A minibinder against a DUF6922 domain-containing protein

The binder covered a largely helical surface of its target, a DUF6922 domain-containing protein from the Microgenomates group, where aromatic and aliphatic side chains lay alongside polar and basic ones. All structures and effects described here were computed, by comparing predicted interfaces, and none was measured.

Target sequence, possibly one domain of the full protein: MIPKRLQGVLWSKRVSKLDKKRDAAYIVHQVLAHGGWQDLGWLIRTYGLGRIKRVFLDNPFRGYRPEKLNFAARILLGLKGFDEGKYGQTQLGRSR

Starting binder, 65 residues: NKKKEILIEAIEAVINNLYLARALIYNFIKKTDSSSFKEKGKSTKKHIEKAIKIAEKILKELEAA

This is the structural model for those sequences.
């Protein structure tokens, strides 16, 4: 069961409609990018670091602020190299 | 009843934070070049794992009460 307290982090769908296996990429990225300390602990407890790392690398996501990306990838997951351009903010579209 | 629910939430938060701490010390151990810091880190990880086991037992007892 996905805790109801995660609804504020997993805002695209009701927590009761999410599945930990089917929705793993969404859950992993949303919690890594937006979760608090306890939520990160839940993620690790639920999936294990190995699976989180695999999901993170296999499913690029552009929702990370630079500080969160650095913490999630380098500090928490222990990654030394990855294609940061696939995860960081896209260039802001400025109308000309 | 309310007290039981508050205690369950508190111990779950402790367990989740201990899992985070275990992940962080694991990466510290992998990154350090110092054999002394590796040894101390492994000891830290072992203590965190013991704390997880104790806290999970508390949770089980609260849920059964």
């Amino acid at each position: 069961m996905i805790p109801k307290r995660l609804q504020g982090v997993l805002w695209s769908k009701r927590v009761s409609k999410l599945d930990k296996k089917r929705d793993a990429a969404y859950i992993v990225h949303q919690v890594l990018a937006h979760g608090g300390w306890q939520d990160l602990g839940w993620l690790i407890r639920t999936y294990g670091l190995g699976r989180i790392k695999r999901v993170f690398l296999d499913n690029p996501f552009r929702g990370y602020r630079p500080e969160k990306l650095n913490f999630a990838a380098r500090i928490l997951l222990g990654l030394k190299g990855f294609d940061e351009g696939k995860y960081g903010q896209t260039q802001l579209g400025r109308s000309r | 009843n309310k007290k039981k629910e508050i205690l369950i939430e508190a111990i779950e938060a402790v367990i989740n934070n201990l899992y985070l701490a275990r992940a962080l010390i694991y990466n510290f151990i992998k990154k350090t070049d110092s054999s002394s810091f590796k040894e101390k880190g492994k000891s830290t990880k072992k203590h965190i794992e013991k704390a997880i086991k104790i806290a999970e037992k508390i949770l089980k007892e609260l849920e059964a009460a």

The binder made its contacts through its first helix. Ala13, Ile15, Asn16 and Tyr19 met the target around Gln38 and Arg45, while Leu20, Ala23 and Leu24 rested on hydrophobic side chains. Farther along, Asn27 and Lys31 hydrogen-bonded to the target's backbone at Leu76 and Arg74, respectively. Each candidate was made from the best design so far, the baseline, and compared with it.

1. The pair p.Asn17Phe + p.Ala23Val was predicted to be roughly affinity-neutral. Phe17 packed against the target's Trp37 and Gln38, which the asparagine had only grazed. Val23 kept alanine's contacts with target Ile44 and Leu49 and added Leu76. The extra packing brought no clear gain, and the baseline stayed.

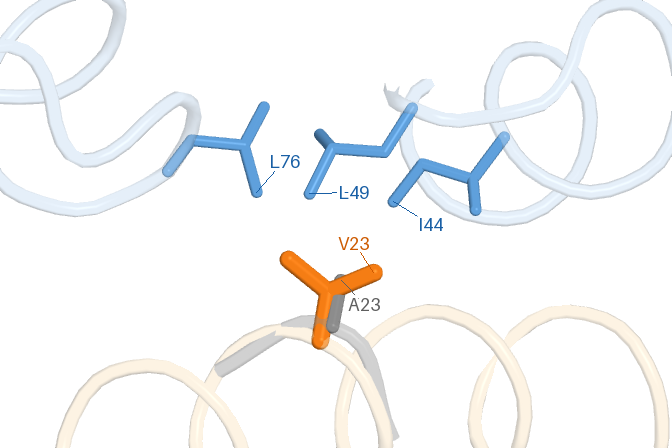
The p.Ala23Val mutation, with the old side chain in gray, the new one in orange and target Ile44, Leu49 and Leu76 in blue. The close-ups each come from a single predicted structure, whose polar contacts are dashed; the text goes by what most predictions agree on, which may be fewer bonds.

2. With p.Ala23Lys + p.Lys31Arg present, the binder's predicted hold on the target loosened greatly. The candidate could not be placed reliably, so its contacts were unknown. A long, charged lysine probably suited the hydrophobic site at target Ile44 and Leu49 poorly, though changing Lys31, with its backbone hydrogen bond, may also have mattered.

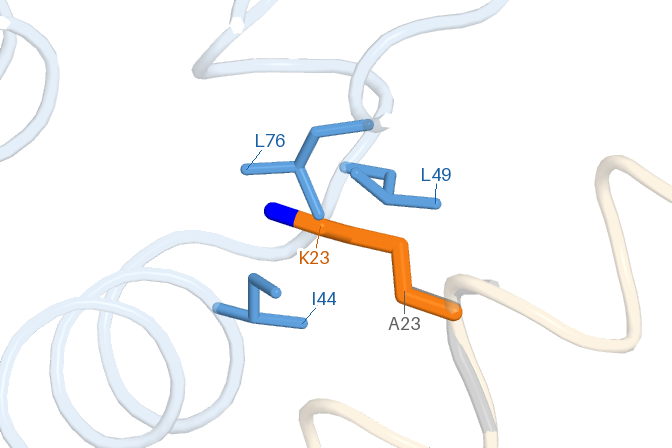
The p.Ala23Lys mutation laid onto the earlier design's pose, beside target Ile44, Leu49 and Leu76.

3. When p.Glu12Ser + p.Leu20Val was made, predicted affinity slipped, and the binder's position became uncertain. Glu12 had only brushed the target's Arg45, whereas Leu20 had packed on its Trp37. The shorter, β-branched valine may have fallen short of that ring, and both replacements are less favorable in a helix.

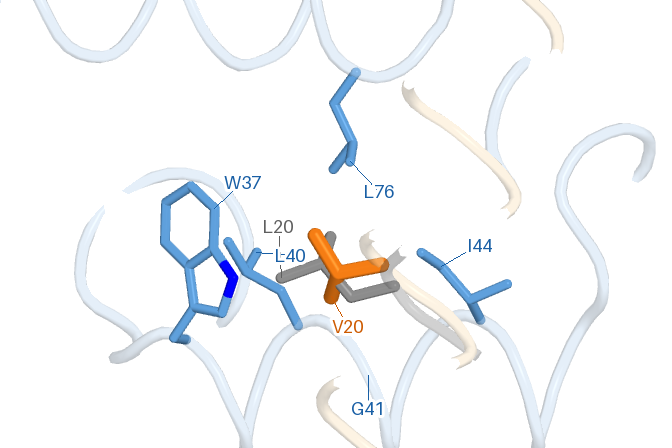
The p.Leu20Val mutation amid target Trp37, Leu40, Gly41, Ile44 and Leu76.

4. Once the binder acquired p.Asn16Asp + p.Asn27Gln, the modelled complex was far more stable. Asp16 kept asparagine's packing on target Gln38, Gly41 and Trp42. In place of one hydrogen bond to Arg45, it formed salt bridges with both Arg5 and Arg45 and a hydrogen bond to Gln38, as would suit a carboxylate between two positive charges. Gln27, one methylene longer than before, kept the backbone bond to target Leu76 and also packed against that residue. Binder Leu20 gained target Leu40, while Leu24 lost Ile75 and Lys31 lost its bond to Arg74. The credit could not be divided, and both mutations entered the baseline.

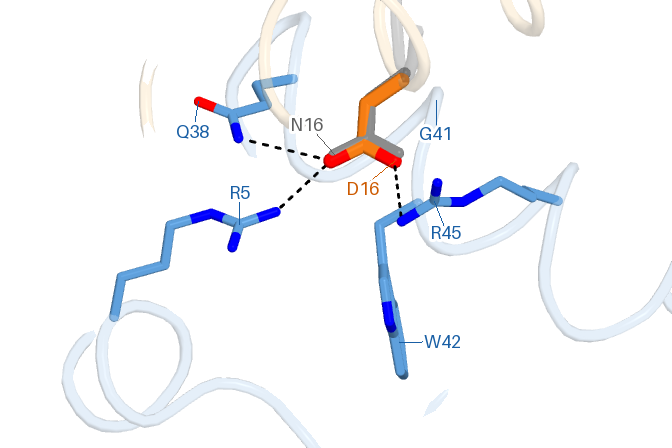
The p.Asn16Asp mutation with target Arg5, Gln38, Gly41, Trp42 and Arg45.

5. With p.Ala23Met + p.Gln27Ile engineered in, the binder was predicted to be a much looser partner, and no dependable arrangement emerged. Isoleucine had no side-chain amide to bond with the target's Leu76 backbone, and methionine may have been too long for the space beside target Ile44 and Leu49.

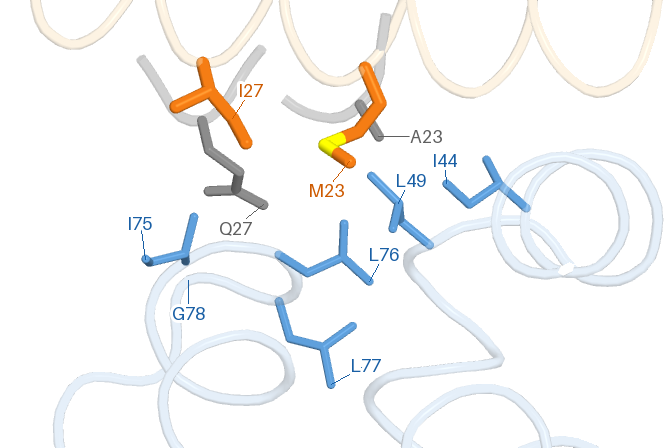
The p.Ala23Met + p.Gln27Ile pair near target Ile44, Leu49 and Ile75 to Gly78.

6. The candidate p.Tyr19Trp + p.Gln27Tyr was a predicted regression from the baseline. Trp19 added target Gly41 and Ile44 to tyrosine's contact with Arg45, but Tyr27 gave up the bond and packing at Leu76 and lay against Ile75 instead. Binder Leu20 also lost target Leu40, and Ala23 lost Ile44, suggesting that the larger rings disturbed the seating of the helix.

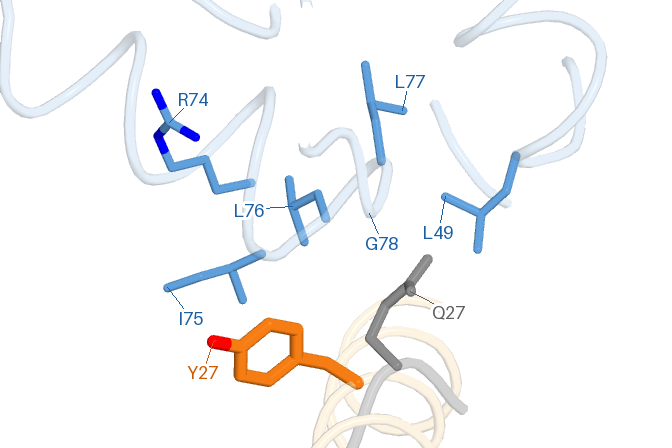
The p.Gln27Tyr mutation beside target Leu49 and Arg74 to Gly78.

7. The prediction marked p.Ala13His + p.Ile15Thr as strongly affinity-reducing. His13 touched the target's Arg5, whereas alanine had packed on Gln38, and Thr15 stayed against Arg45. Binder Asp16 lost its hydrogen bond to Gln38. Histidine may have crowded that polar network, or threonine may have offered too little nonpolar surface to the arginine's stem.

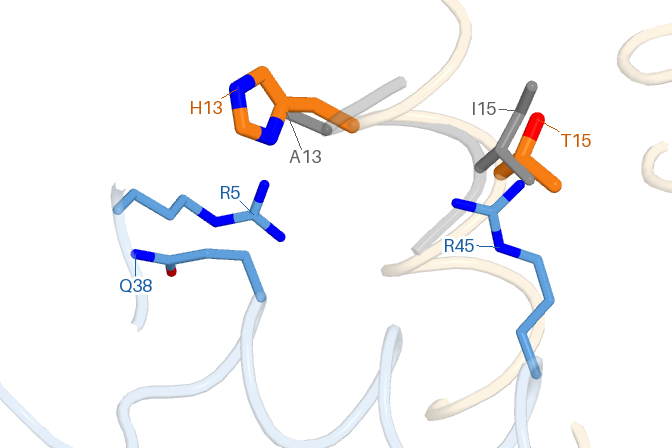
The p.Ala13His + p.Ile15Thr pair with target Arg5, Gln38 and Arg45.

8. Given p.Lys3Met + p.Glu12Asn, the binder's computed hold tightened. Glu12 had been only marginally in touch with the target's Gln38, but Asn12 hydrogen-bonded to Arg45. Binder Tyr19 gained packing on target Ile44, and Tyr26 on Leu49. Position 3 made no lasting contact before or after, so Asn12 was the likelier contributor, though it was not tested alone. Both mutations were carried forward.

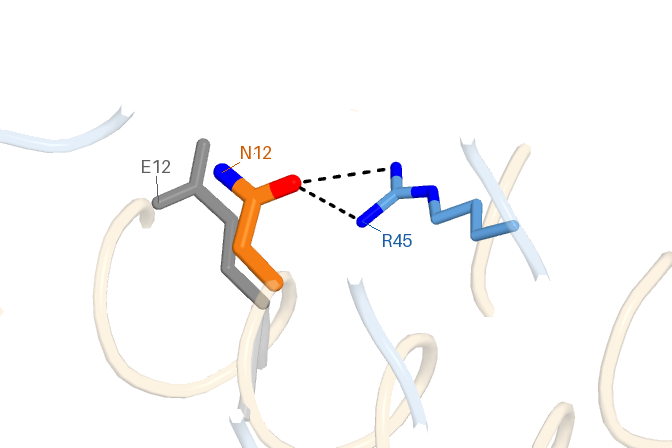
The p.Glu12Asn mutation next to target Arg45.

9. Where p.Leu20Ala + p.Gln27Glu was introduced, predicted affinity fell steeply, leaving no trustworthy placement. In the baseline, Leu20 packed on target Trp37 and Leu40, and Gln27 now bonded to the backbone of both Leu76 and Leu77. Alanine removed most of a hydrophobic side chain. Glutamate kept glutamine's shape but lacked its hydrogen-bond donor, a likely handicap if the partners were backbone carbonyls.

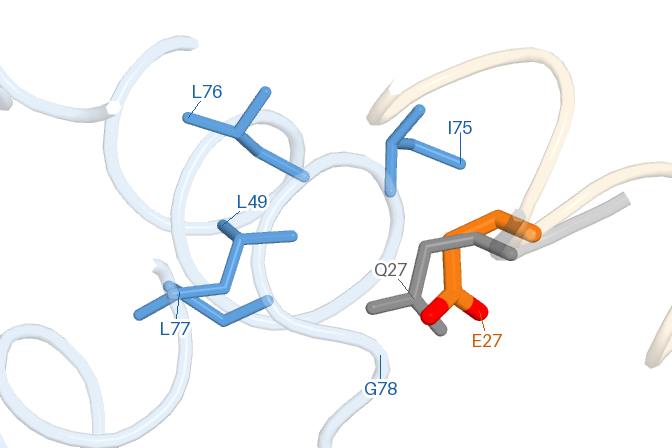
The p.Gln27Glu mutation beside target Leu49 and Ile75 to Gly78.

10. On acquiring p.Ala13Asn + p.Gln27Leu, the binder formed a much less stable complex in the model. Asn13 gained a hydrogen bond to the target's Gln38, but binder Asp16 lost both its bond and its packing there, as though the two competed. Leu27 made neither backbone bond and packed on target Ile75. Binder Tyr26 also lost target Leu49, and Lys31 came near the like charge of target Lys80.

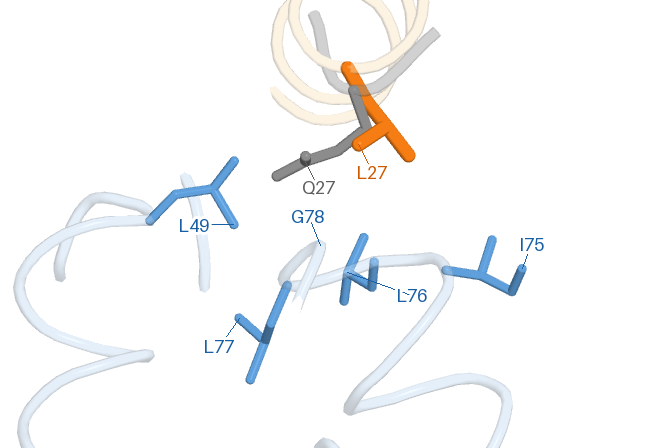
The p.Gln27Leu mutation near target Leu49 and Ile75 to Gly78.

11. Building in p.Asp16Thr + p.Asn17Leu gave the target a far looser predicted partner, with no well-defined orientation. Threonine could not reproduce the salt bridges to target Arg5 and Arg45. That seemed the likelier cause, since Asn17 had hardly engaged the target.

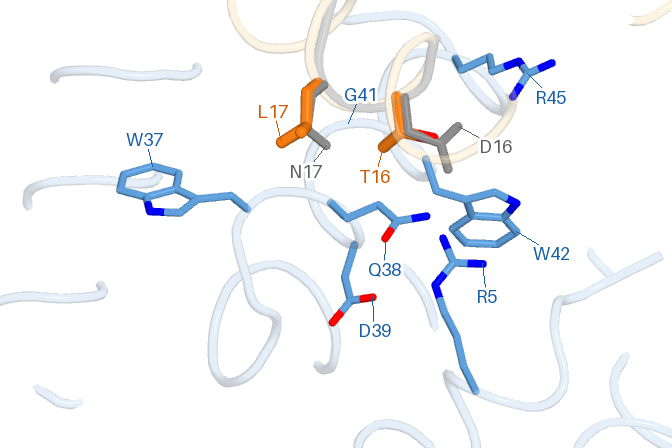
The p.Asp16Thr + p.Asn17Leu pair laid onto the earlier design's pose, with target Arg5, Trp37, Gln38 and Arg45 among the neighbors.

12. The candidate p.Leu20His + p.Leu24Phe was computed to be a large step back from the baseline, and its placement was unresolved. The two leucines had covered the target's Trp37, Leu40 and Leu76. A polar imidazole probably matched this hydrophobic surface badly, and the phenyl ring added bulk one turn away.

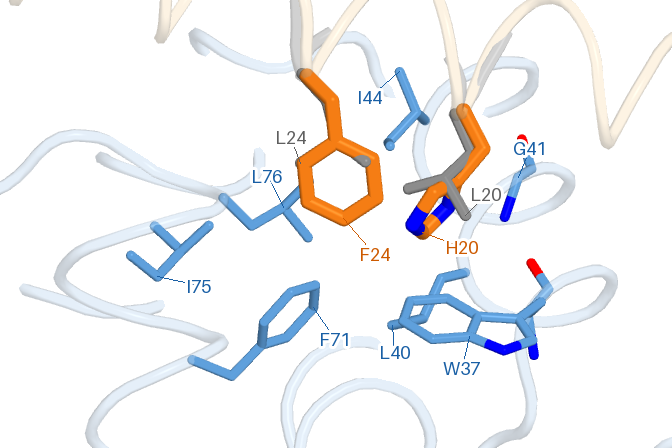
The p.Leu20His + p.Leu24Phe pair laid onto the earlier design's pose, near target Trp37, Leu40, Phe71 and Leu76.

13. The combination p.Leu20Gln + p.Leu24Phe was predicted to be sharply affinity-reducing, again without a reliable position on the target. Glutamine was more flexible than histidine but still brought a polar group to target Trp37 and Leu40. Because both candidates carried Phe24, neither isolated position 20.

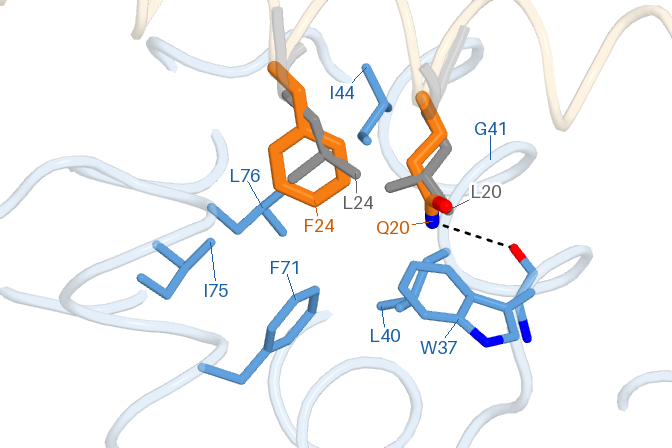
The p.Leu20Gln + p.Leu24Phe pair near target Trp37, Leu40, Phe71 and Leu76.

14. With p.Asp16Leu + p.Ala23Trp in place, the modelled hold loosened severely, and the contacts could not be established. Leucine removed the charge between the target's Arg5 and Arg45, while tryptophan put a large ring where a methyl group had met target Ile44 and Leu49. Either could plausibly have unseated the helix.

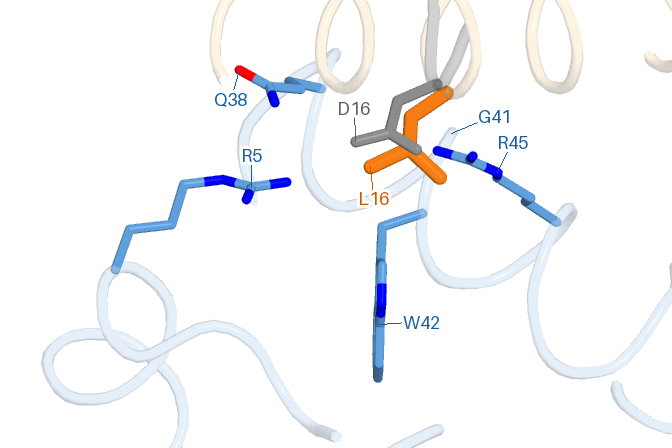
The p.Asp16Leu mutation laid onto the earlier design's pose, with target Arg5, Gln38, Gly41, Trp42 and Arg45.

15. When p.Asn17Gln + p.Gln27Asn was made, computed affinity dropped a long way. Gln17, like its predecessor, only skimmed target Trp37 and Gln38. Restoring the original Asn27 shifted the backbone bonds from target Leu76 and Leu77 to Ile75 and Leu76, and removed the packing on Leu76. This suggested that the amide's reach mattered as well as its chemistry.

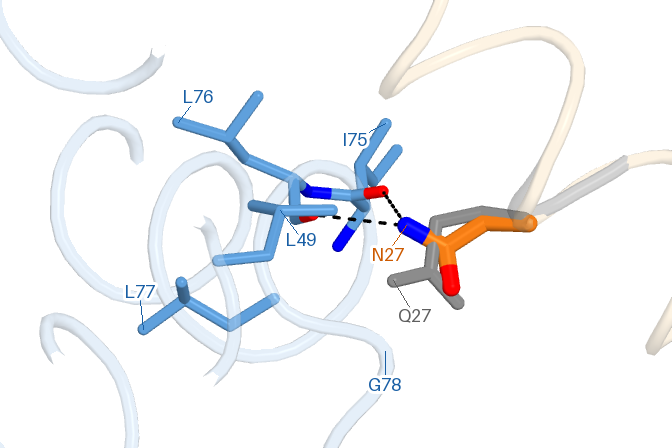
The p.Gln27Asn mutation beside target Leu49 and Ile75 to Gly78.

16. With p.Asn17Gln + p.Leu24Phe, the complex was expected to be less stable. Gln17 now packed on target Trp37 and Gln38, and Phe24 added Trp37 and Phe71 to leucine's contact with Leu76, so the contacts did not explain the loss. This binder could still be placed, however, which implicated the loss of Leu20 in the larger declines of candidates 12 and 13.

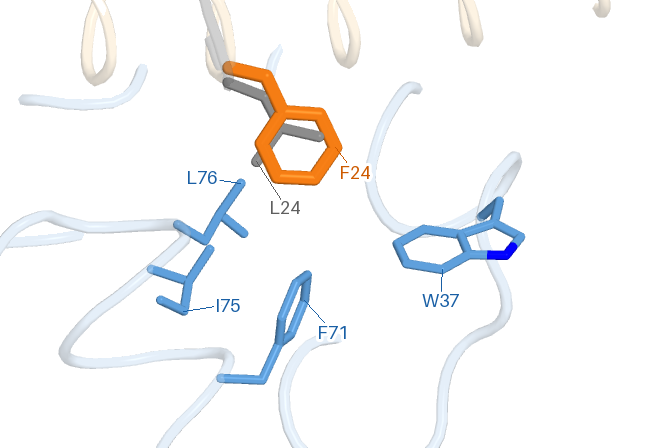
The p.Leu24Phe mutation with target Trp37, Phe71, Ile75 and Leu76.

17. Engineering in p.Asn17Tyr + p.Arg22Asp gave the target a tighter predicted partner. Tyr17 packed on target Trp37 and Gln38, which asparagine had scarcely reached, while binder Ala13 lost its contact with Gln38. Position 22 had no persistent contact either way, though the charge reversal may have suited this basic target at longer range. Phe17 had made the same contacts in candidate 1 without a clear gain, so the ring could not simply be credited. Both mutations were kept.

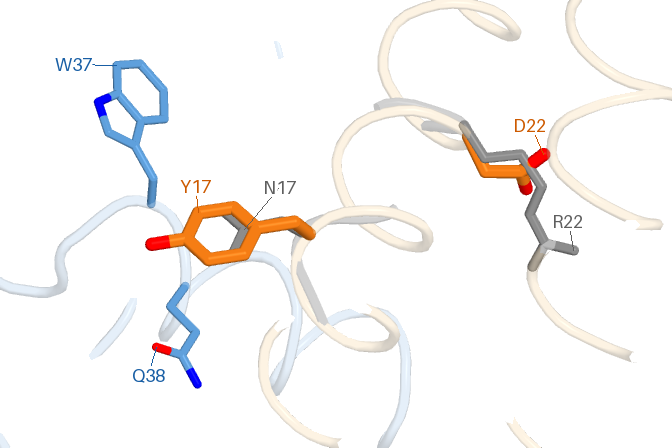
The p.Asn17Tyr + p.Arg22Asp pair, with target Trp37 and Gln38.

Candidate 17 was the best design overall, carrying p.Lys3Met + p.Glu12Asn + p.Asn16Asp + p.Asn17Tyr + p.Arg22Asp + p.Asn27Gln. It was predicted to bind far better than the starting design, with a confidently modelled interface, although its Lys30 lay close to the like-charged target Lys53.

Final binder: NKMKEILIEAINAVIDYLYLADALIYQFIKKTDSSSFKEKGKSTKKHIEKAIKIAEKILKELEAA

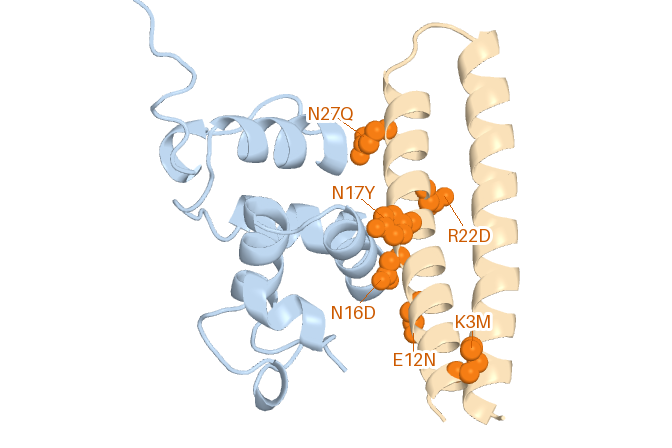
The whole final complex, with the target in pale blue, the binder in pale orange and the side chains that differ from the start as orange spheres.

Although mutations always came in pairs, the predictions favored a consistent pattern: a helix with polar anchors on either side of a hydrophobic center. One anchor was binder Asp16, bridging target Arg5 and Arg45, with Asn12, Ile15 and Tyr19 also engaging Arg45. The other was binder Gln27, an amide long enough to reach the target's backbone at Leu76 and Leu77. Between them, the favored binder had leucines at 20 and 24, a small residue at 23 against target Ile44 and Leu49, and tyrosines at 17 and 26 on target Trp37 and Leu49, respectively. The predictions disfavored candidates that removed the charge at binder position 16, replaced Gln27, shortened Leu20 or made it polar, enlarged Ala13, put phenylalanine at 24, or placed anything bigger than valine at 23.